# Shaping an antibody against a bacterial PadR protein

The target is a bacterial protein containing a PadR transcription regulator N-terminal domain: MKRLRKPSPQAVSLFAALVLSPSEWRHGYDLSRETGLSSGTLYPLLARWKSAGFLDAEWRASAEAGRPPRQVYRLTAEGLAAARAATRARLPTTTFKEVTA

The starting binder is an antibody Fv: VH: EVQLVESGGGVVQPGRSLRLSCAASGFTFSSYEMHWVRQAPGKGLEWVAVIFFDGSFKYYADSVKGRFTISRDNSKSTLYLQMNNLRAEDTAVYYCARLVPSGDILFVTDDQVRAYWGQGTLVTVSS VL: QSVLTQPPSVSAAPGQKVTISCSGSSSNIGEYSVSWYQQLPGTAPKLLIYDDDERPSGIPDRFSGSKSGTSATLGITGLQTGDEADYYCGTNGGNKLTGVFGGGTKLTVL

Co-folded model of the target and the binder:
Amino acid sequence: MKRLRKPSPQAVSLFAALVLSPSEWRHGYDLSRETGLSSGTLYPLLARWKSAGFLDAEWRASAEAGRPPRQVYRLTAEGLAAARAATRARLPTTTFKEVTA
Amino acid sequence: EVQLVESGGGVVQPGRSLRLSCAASGFTFSSYEMHWVRQAPGKGLEWVAVIFFDGSFKYYADSVKGRFTISRDNSKSTLYLQMNNLRAEDTAVYYCARLVPSGDILFVTDDQVRAYWGQGTLVTVSS
Amino acid sequence: QSVLTQPPSVSAAPGQKVTISCSGSSSNIGEYSVSWYQQLPGTAPKLLIYDDDERPSGIPDRFSGSKSGTSATLGITGLQTGDEADYYCGTNGGNKLTGVFGGGTKLTVL
């Protein structure tokens, strides 16, 4: 029913930042720094992935007093499956893994 | 069974305003980005605006930025375009569209990658 | 002028094949997926190709798409008189929400 589309480099970069510690909640600004994606690219992507069910988002109090709360993000189970499928789609031909959706 | 039905077009003088509506049915409206695309008589397609599924992001073509506002009411499955300070060059058929999702959405069903367009509503800006 | 460049017109005989080009840049076609639309006279556009080379259900395989670098191509084989239409390329914005369309190509089947 669902099928995998060819992932964009931006999508692969963000998946890579999230997949190695999938239980860890991540701030958008840390993700921007780690991926090199600008805020104008990153935040619409995060919003799309949340809408698609790939991410959970929660509000957290800022570590610095007087700053507004910020959203943190984590892959859902579906998002983790998508991340692993997208990473396998970009592996060299010498290594194969089963794609699941 | 997916339907997009535009309304609100008409003849107006330059400098006036119009509000277009698009009634959506046959799909979960709140799960999709929605677009306005226009076509001047005898001319090609021109993208006008997009609104994110929850209204969190809105983007406009330079030709309409500052004059047009896209909005949506997910509880009514309705998309809007507020057009202020209309000019003669805004004369066009205006289409409401659900286009193929961004490539950031990696897993899709066949229905999610279908595009749907309304019949269009004509806006004529003339003195 | 459109950011995506298409020839203004192409023509071919019934049964022949034709290609329609769409030239862009690294910031649009090079970075984002290409879609192709058919607009028959007096009607709304219809999606023919998405994600550079995919056909939605119901589009016959005589329509094909490809992309190389900053250019995309729509191929139509077995031309029929009913294929006379305007054809538009467009990008879906990828990680951005904005879209662009090419200027359109009028196909005449002679």

The site combines the target's basic N-terminal tail (K2, R3, L4, R5), a helical face running from Y43 to S51, and hydrophobic residues including F15, F54 and A82. Target residues carry no prefix, while H: and L: mark the antibody's heavy and light chains, each numbered sequentially. Every structure and outcome here is computed, and nothing has been measured.

Each mutant is built from and compared with the incumbent, the best design so far. Its mutations carry forward only if it becomes the new incumbent.

## The CDR3 loops and their neighbors

L:N95 hydrogen-bonds to Q10 and rests against T41. Does binding drop with L:N95G? No, it is predicted to hold steady, and the starting design stays. Glycine only grazes P44 and R48, so the bond to Q10 seems dispensable.

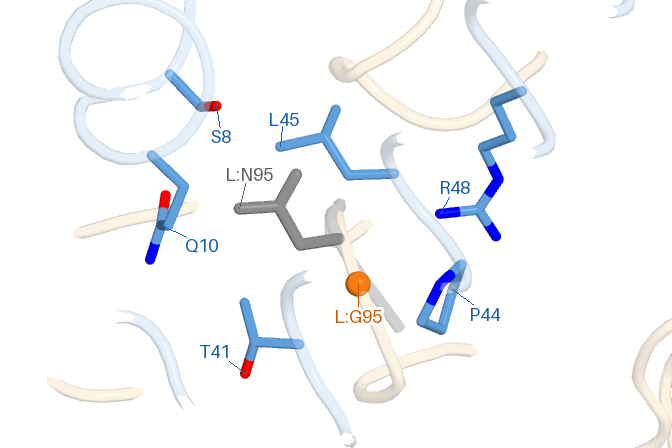
L:N95G is shown near Q10, T41 and P44, with the old side chain gray, the new one orange and target residues blue. Only one of the repeated predictions is pictured each time, with dashes for its possible hydrogen bonds; the text counts only contacts that most of the models share.

H:D104 forms a salt bridge with R48 and touches L45. What is expected of H:D104G? Binding is likely impaired. The backbone hydrogen bond to W49 survives, but both other contacts vanish, suggesting that the acidic side chain beside R48 matters.

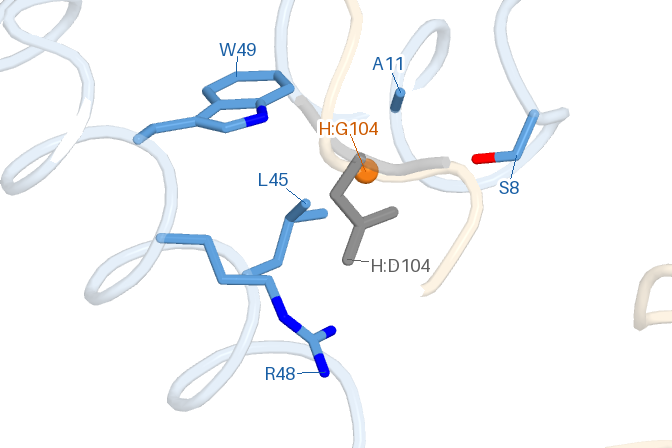
H:D104G is shown with L45, R48 and W49.

H:S102 and H:D104 both engage R48, H:F107 lies against K2, L4, F54 and A82, and L:E31 brushes Q10. Do H:S102T, H:D104P, H:F107R and L:E31L together reduce binding? Yes, sharply in the prediction, which finds no reliable pose. Losing the salt bridge and placing a charge among hydrophobic residues are both plausible causes.

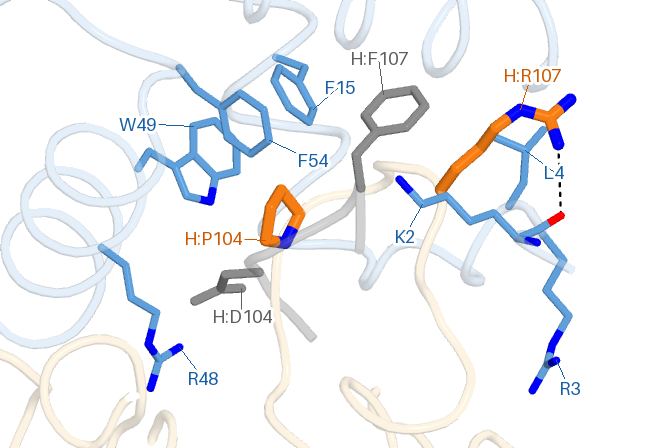
H:F107R and H:D104P are shown with L4, R48, W49 and F54.

H:F57 covers Y43, P44 and A47, H:F107 sits by F54, and L:K96 and L:L97 skim T41 and R48, respectively. Do H:F57M, H:F107Y, L:K96W and L:L97Y make a weaker or stronger partner? Much weaker, the prediction suggests, with no trustworthy placement. The added aromatic bulk may crowd the interface, but no single mutation can be blamed.

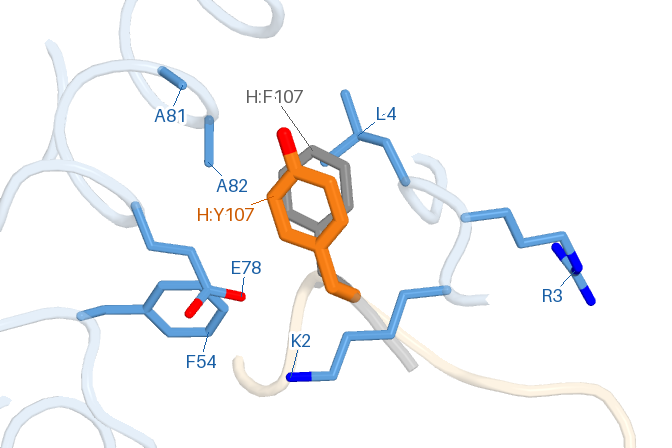
H:F107Y is shown among L4, F54 and A82.

## The light-chain rim and the helical face

L:E31 only just reaches Q10. Would binding suffer with L:E31G? No, it is expected to hold, and the incumbent is unchanged. Glycine makes a glancing contact with P9, and the glutamate apparently contributes little.

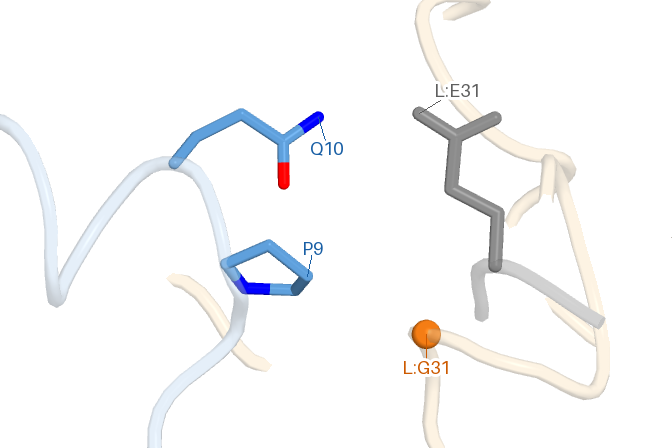
L:E31G is shown beside P9 and Q10.

H:F52 lies across P44, A47 and R48, while H:F53 meets R48 and S51. Does binding drop with H:F52W and H:F53D? Yes, predicted binding falls steeply, and the pose becomes uncertain. Tryptophan may be too large here, or aspartate may be costly to shield from water.

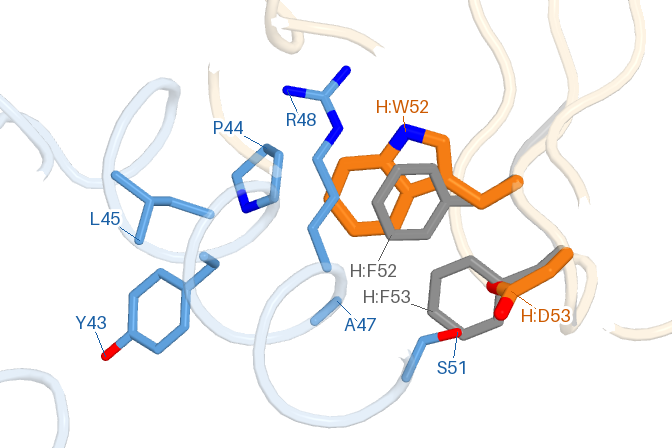
H:F52W and H:F53D are laid onto the earlier design's pose, near P44, A47, R48 and S51.

H:F53 contacts the helix and H:F107 the patch around F54, while L:E31 and L:E54 graze Q10 and R3, respectively. What is expected of H:F53L, H:F107I, L:E31D and L:E54P together? Binding is likely improved, and this mutant becomes the incumbent.

H:L53 keeps S51, H:I107 keeps K2 and F54, and L:P54 has no stable contact. L:D31 settles against P9 and L:Y32 against S8, while R3 trades its hydrogen bond with L:Y50 for a salt bridge with L:D51. A better-seated light chain could explain the gain, though no mutation is isolated.

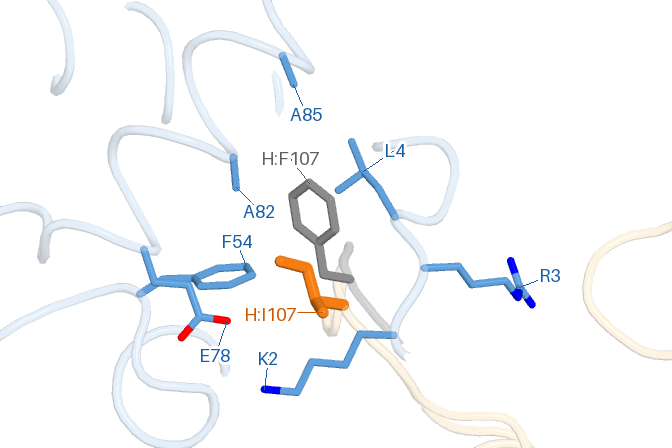
H:F107I is shown with K2, L4, F54 and A82.

## Between the helix and the tail

H:F52 rests on the helix, H:T109 touches K2, L:D51 pairs with R3 and R5, and L:N95 now skims G40 and T41. Do H:F52M, H:T109R, L:D51F and L:N95Q reduce binding? Yes, modelled binding falls greatly, with no dependable pose. Removing an acid and adding a base beside the positively charged tail probably contribute.

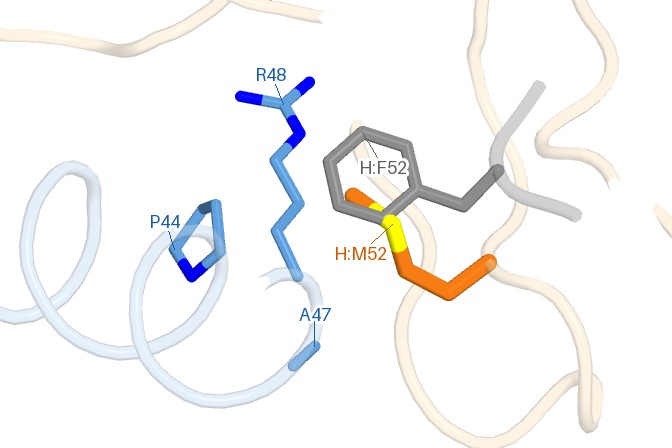
H:F52M is shown against P44, A47 and R48.

H:F52 again starts on the helix, H:L106 contacts P7, F15 and F54, and L:Y50 and L:N92 brush R3 and R5, respectively. Do H:F52E, H:L106F, L:Y50E and L:N92V make a weaker or stronger partner? Far weaker, as modelled.

H:F106 keeps its backbone bond to R5 and reaches further, to L4, A11, A82 and A86, while L:E50 forms a salt bridge with R5. However, H:E52 retains only R48, H:L53 leaves S51, H:F57 leaves A47, and H:S102 loses its hydrogen bond to R48. The loosened hold on the helix seems to outweigh the gains.

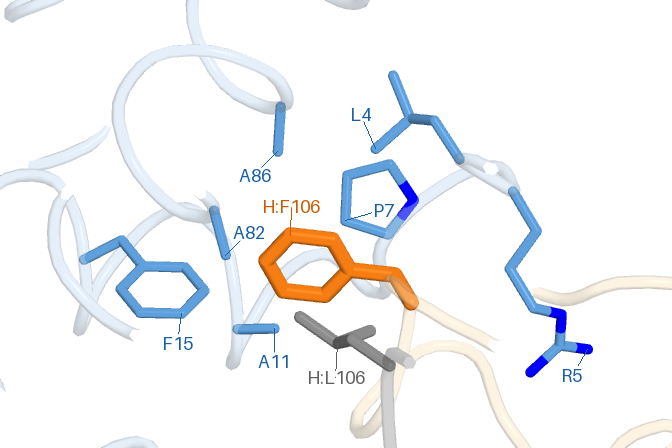
H:L106F is shown among L4, R5, P7, F15 and A82.

H:I107 touches K2 and F54. Would binding suffer with the reversion H:I107F? No, it is predicted to improve, giving a new incumbent. The ring recovers L4 and A82, while L:D31 gains a hydrogen bond to Q10 and L:L97 meets P44. Phenylalanine probably fills this patch better than the shorter, branched isoleucine. The earlier gain therefore likely arose despite H:F107I.

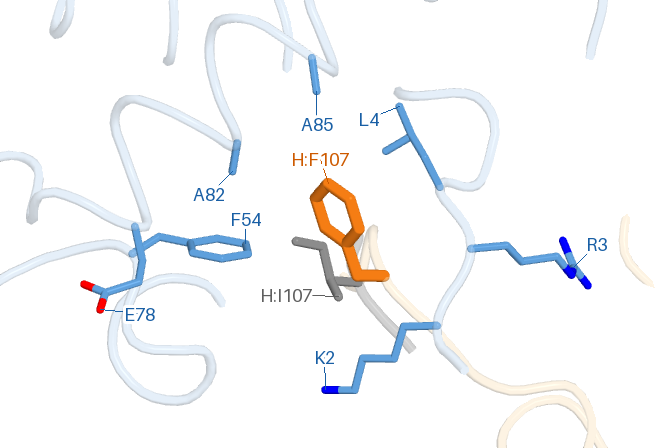
H:I107F is shown with K2, L4, F54 and A82.

H:F57 now lies on Y43 and A47, and H:Q112 lightly touches K2. Does binding drop with H:F57M and H:Q112E? No, predicted binding climbs, and both mutations carry forward. Methionine keeps the same partners, while H:E112 forms a salt bridge with K2. That charge pair is an appealing explanation, but neither mutation is tested alone.

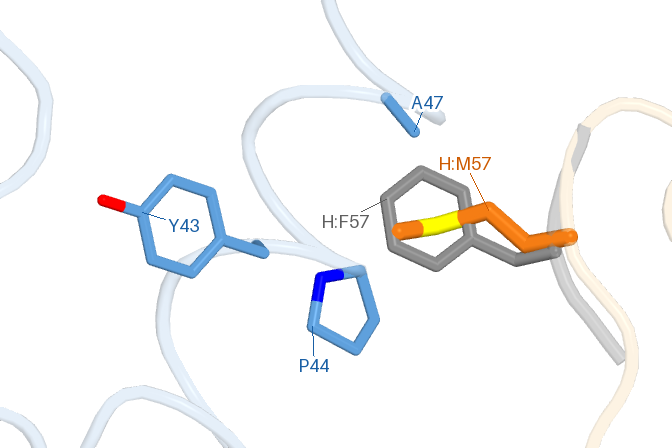
H:F57M is shown beside Y43, P44 and A47.

## Around R48 and the light-chain loops

H:S102 hydrogen-bonds to R48 and, through its backbone, to R5. What is expected of H:S102P? Binding is likely impaired. Proline keeps the R5 bond and still touches R48, but has no hydroxyl to bond with it. This loss, or the stiffer backbone, may outweigh new contacts from H:V113 to R5 and L:Y32 to Q10.

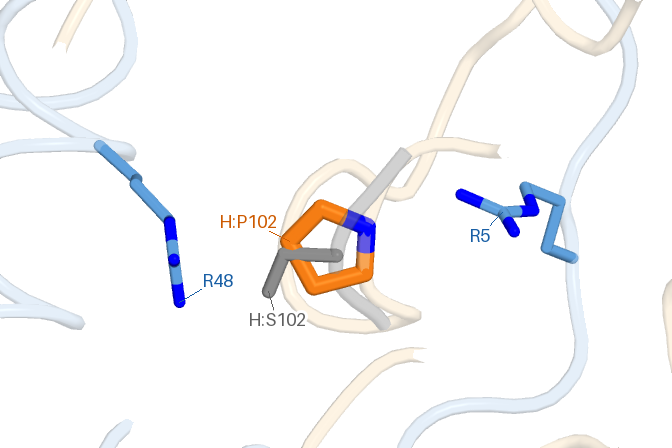
H:S102P is shown with R5 and R48.

H:D104 pairs with R48, and H:I105 leans on that arginine while its backbone bonds to R5. Do H:D104Y and H:I105T reduce binding? Yes, the predicted loss is large, and no convincing pose emerges. Together they likely deprive R48 of both a countercharge and a nonpolar neighbor.

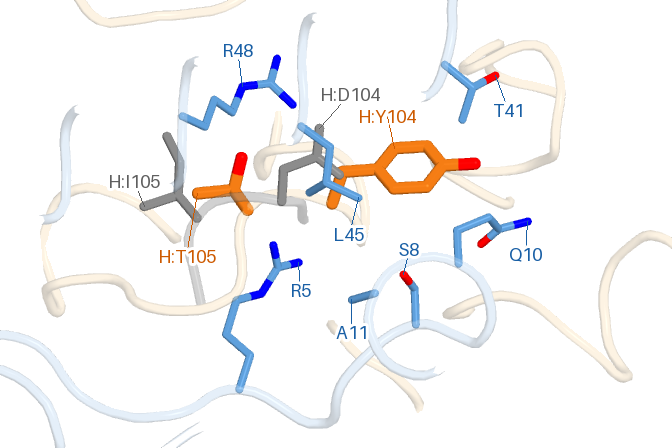
H:D104Y and H:I105T are shown near R5, L45 and R48.

H:M57 touches Y43 and A47, L:D31 bonds to Q10, L:Y32 rests on S8 and Q10, and L:N92 grazes R5. Do H:M57F, L:D31E, L:Y32D and L:N92S make a weaker or stronger partner? Much weaker, by prediction.

H:F57 adds P44, but L:E31 scarcely reaches Q10, and L:D32 and L:S92 make no lasting contact. Packing is also lost between H:Y59 and P44, H:D104 and R48, and H:L106 and W49. Since earlier incumbents accommodate H:F57, the disrupted light-chain rim is a reasonable suspect.

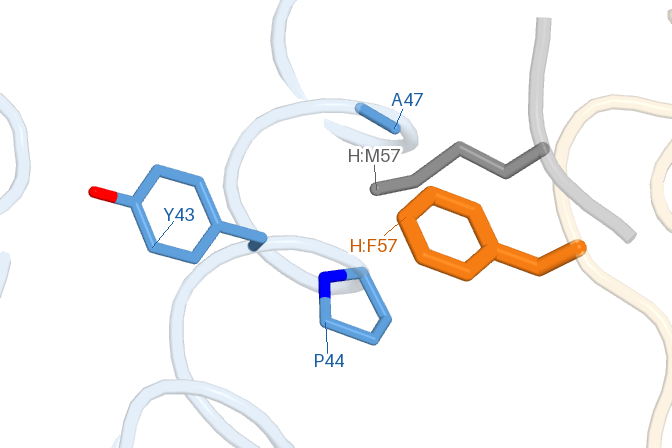
H:M57F is shown with Y43, P44 and A47.

L:K96 has no consistent target contact. Would binding suffer with L:K96P? Yes, it is expected to. Proline meets T41, P44 and L45 and makes a backbone hydrogen bond to R48. Despite further gains elsewhere, H:F52 loses P44, H:M57 loses Y43, and H:S102 no longer packs against R48. The new contacts may displace more valuable ones.

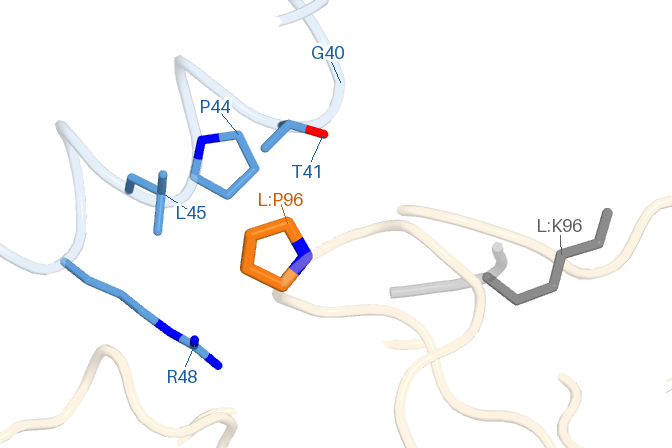
L:K96P is shown near T41, P44, L45 and R48, with the old binder laid onto the new pose.

## The whole interface

The best design carries H:F53L, H:F57M, H:Q112E, L:E31D and L:E54P, and is predicted to bind far better than the start: VH: EVQLVESGGGVVQPGRSLRLSCAASGFTFSSYEMHWVRQAPGKGLEWVAVIFLDGSMKYYADSVKGRFTISRDNSKSTLYLQMNNLRAEDTAVYYCARLVPSGDILFVTDDEVRAYWGQGTLVTVSS VL: QSVLTQPPSVSAAPGQKVTISCSGSSSNIGDYSVSWYQQLPGTAPKLLIYDDDPRPSGIPDRFSGSKSGTSATLGITGLQTGDEADYYCGTNGGNKLTGVFGGGTKLTVL

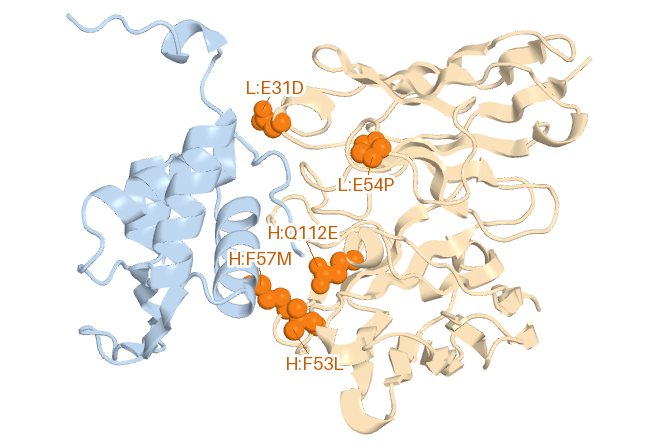
The final complex is shown with the target pale blue, the binder pale orange and side chains that differ from the start as orange spheres.

Along the tail, the predictions favor backbone pairing from H:L106 and H:V108, surrounded by acids: H:E112 for K2, H:D110 for R3 and L:D51 for R5. The hydrophobic patch of L4, F54 and A82 prefers H:F107 to isoleucine.

At R48, they favor the acidic H:D104 and the small, hydrogen-bonding H:S102, accompanied by H:E33 and the nonpolar H:I105. H:F52 and H:M57 supply hydrophobic cover for the helix, while L:D31 and the aromatic L:Y32 hold the rim from S8 to Q10, though the evidence for these comes from combined mutations.

The predictions argue against stripping R48 of its partners and, less directly, against adding positive charge near the tail. They also discourage gaining new contacts at the expense of the heavy chain's hold on the helix.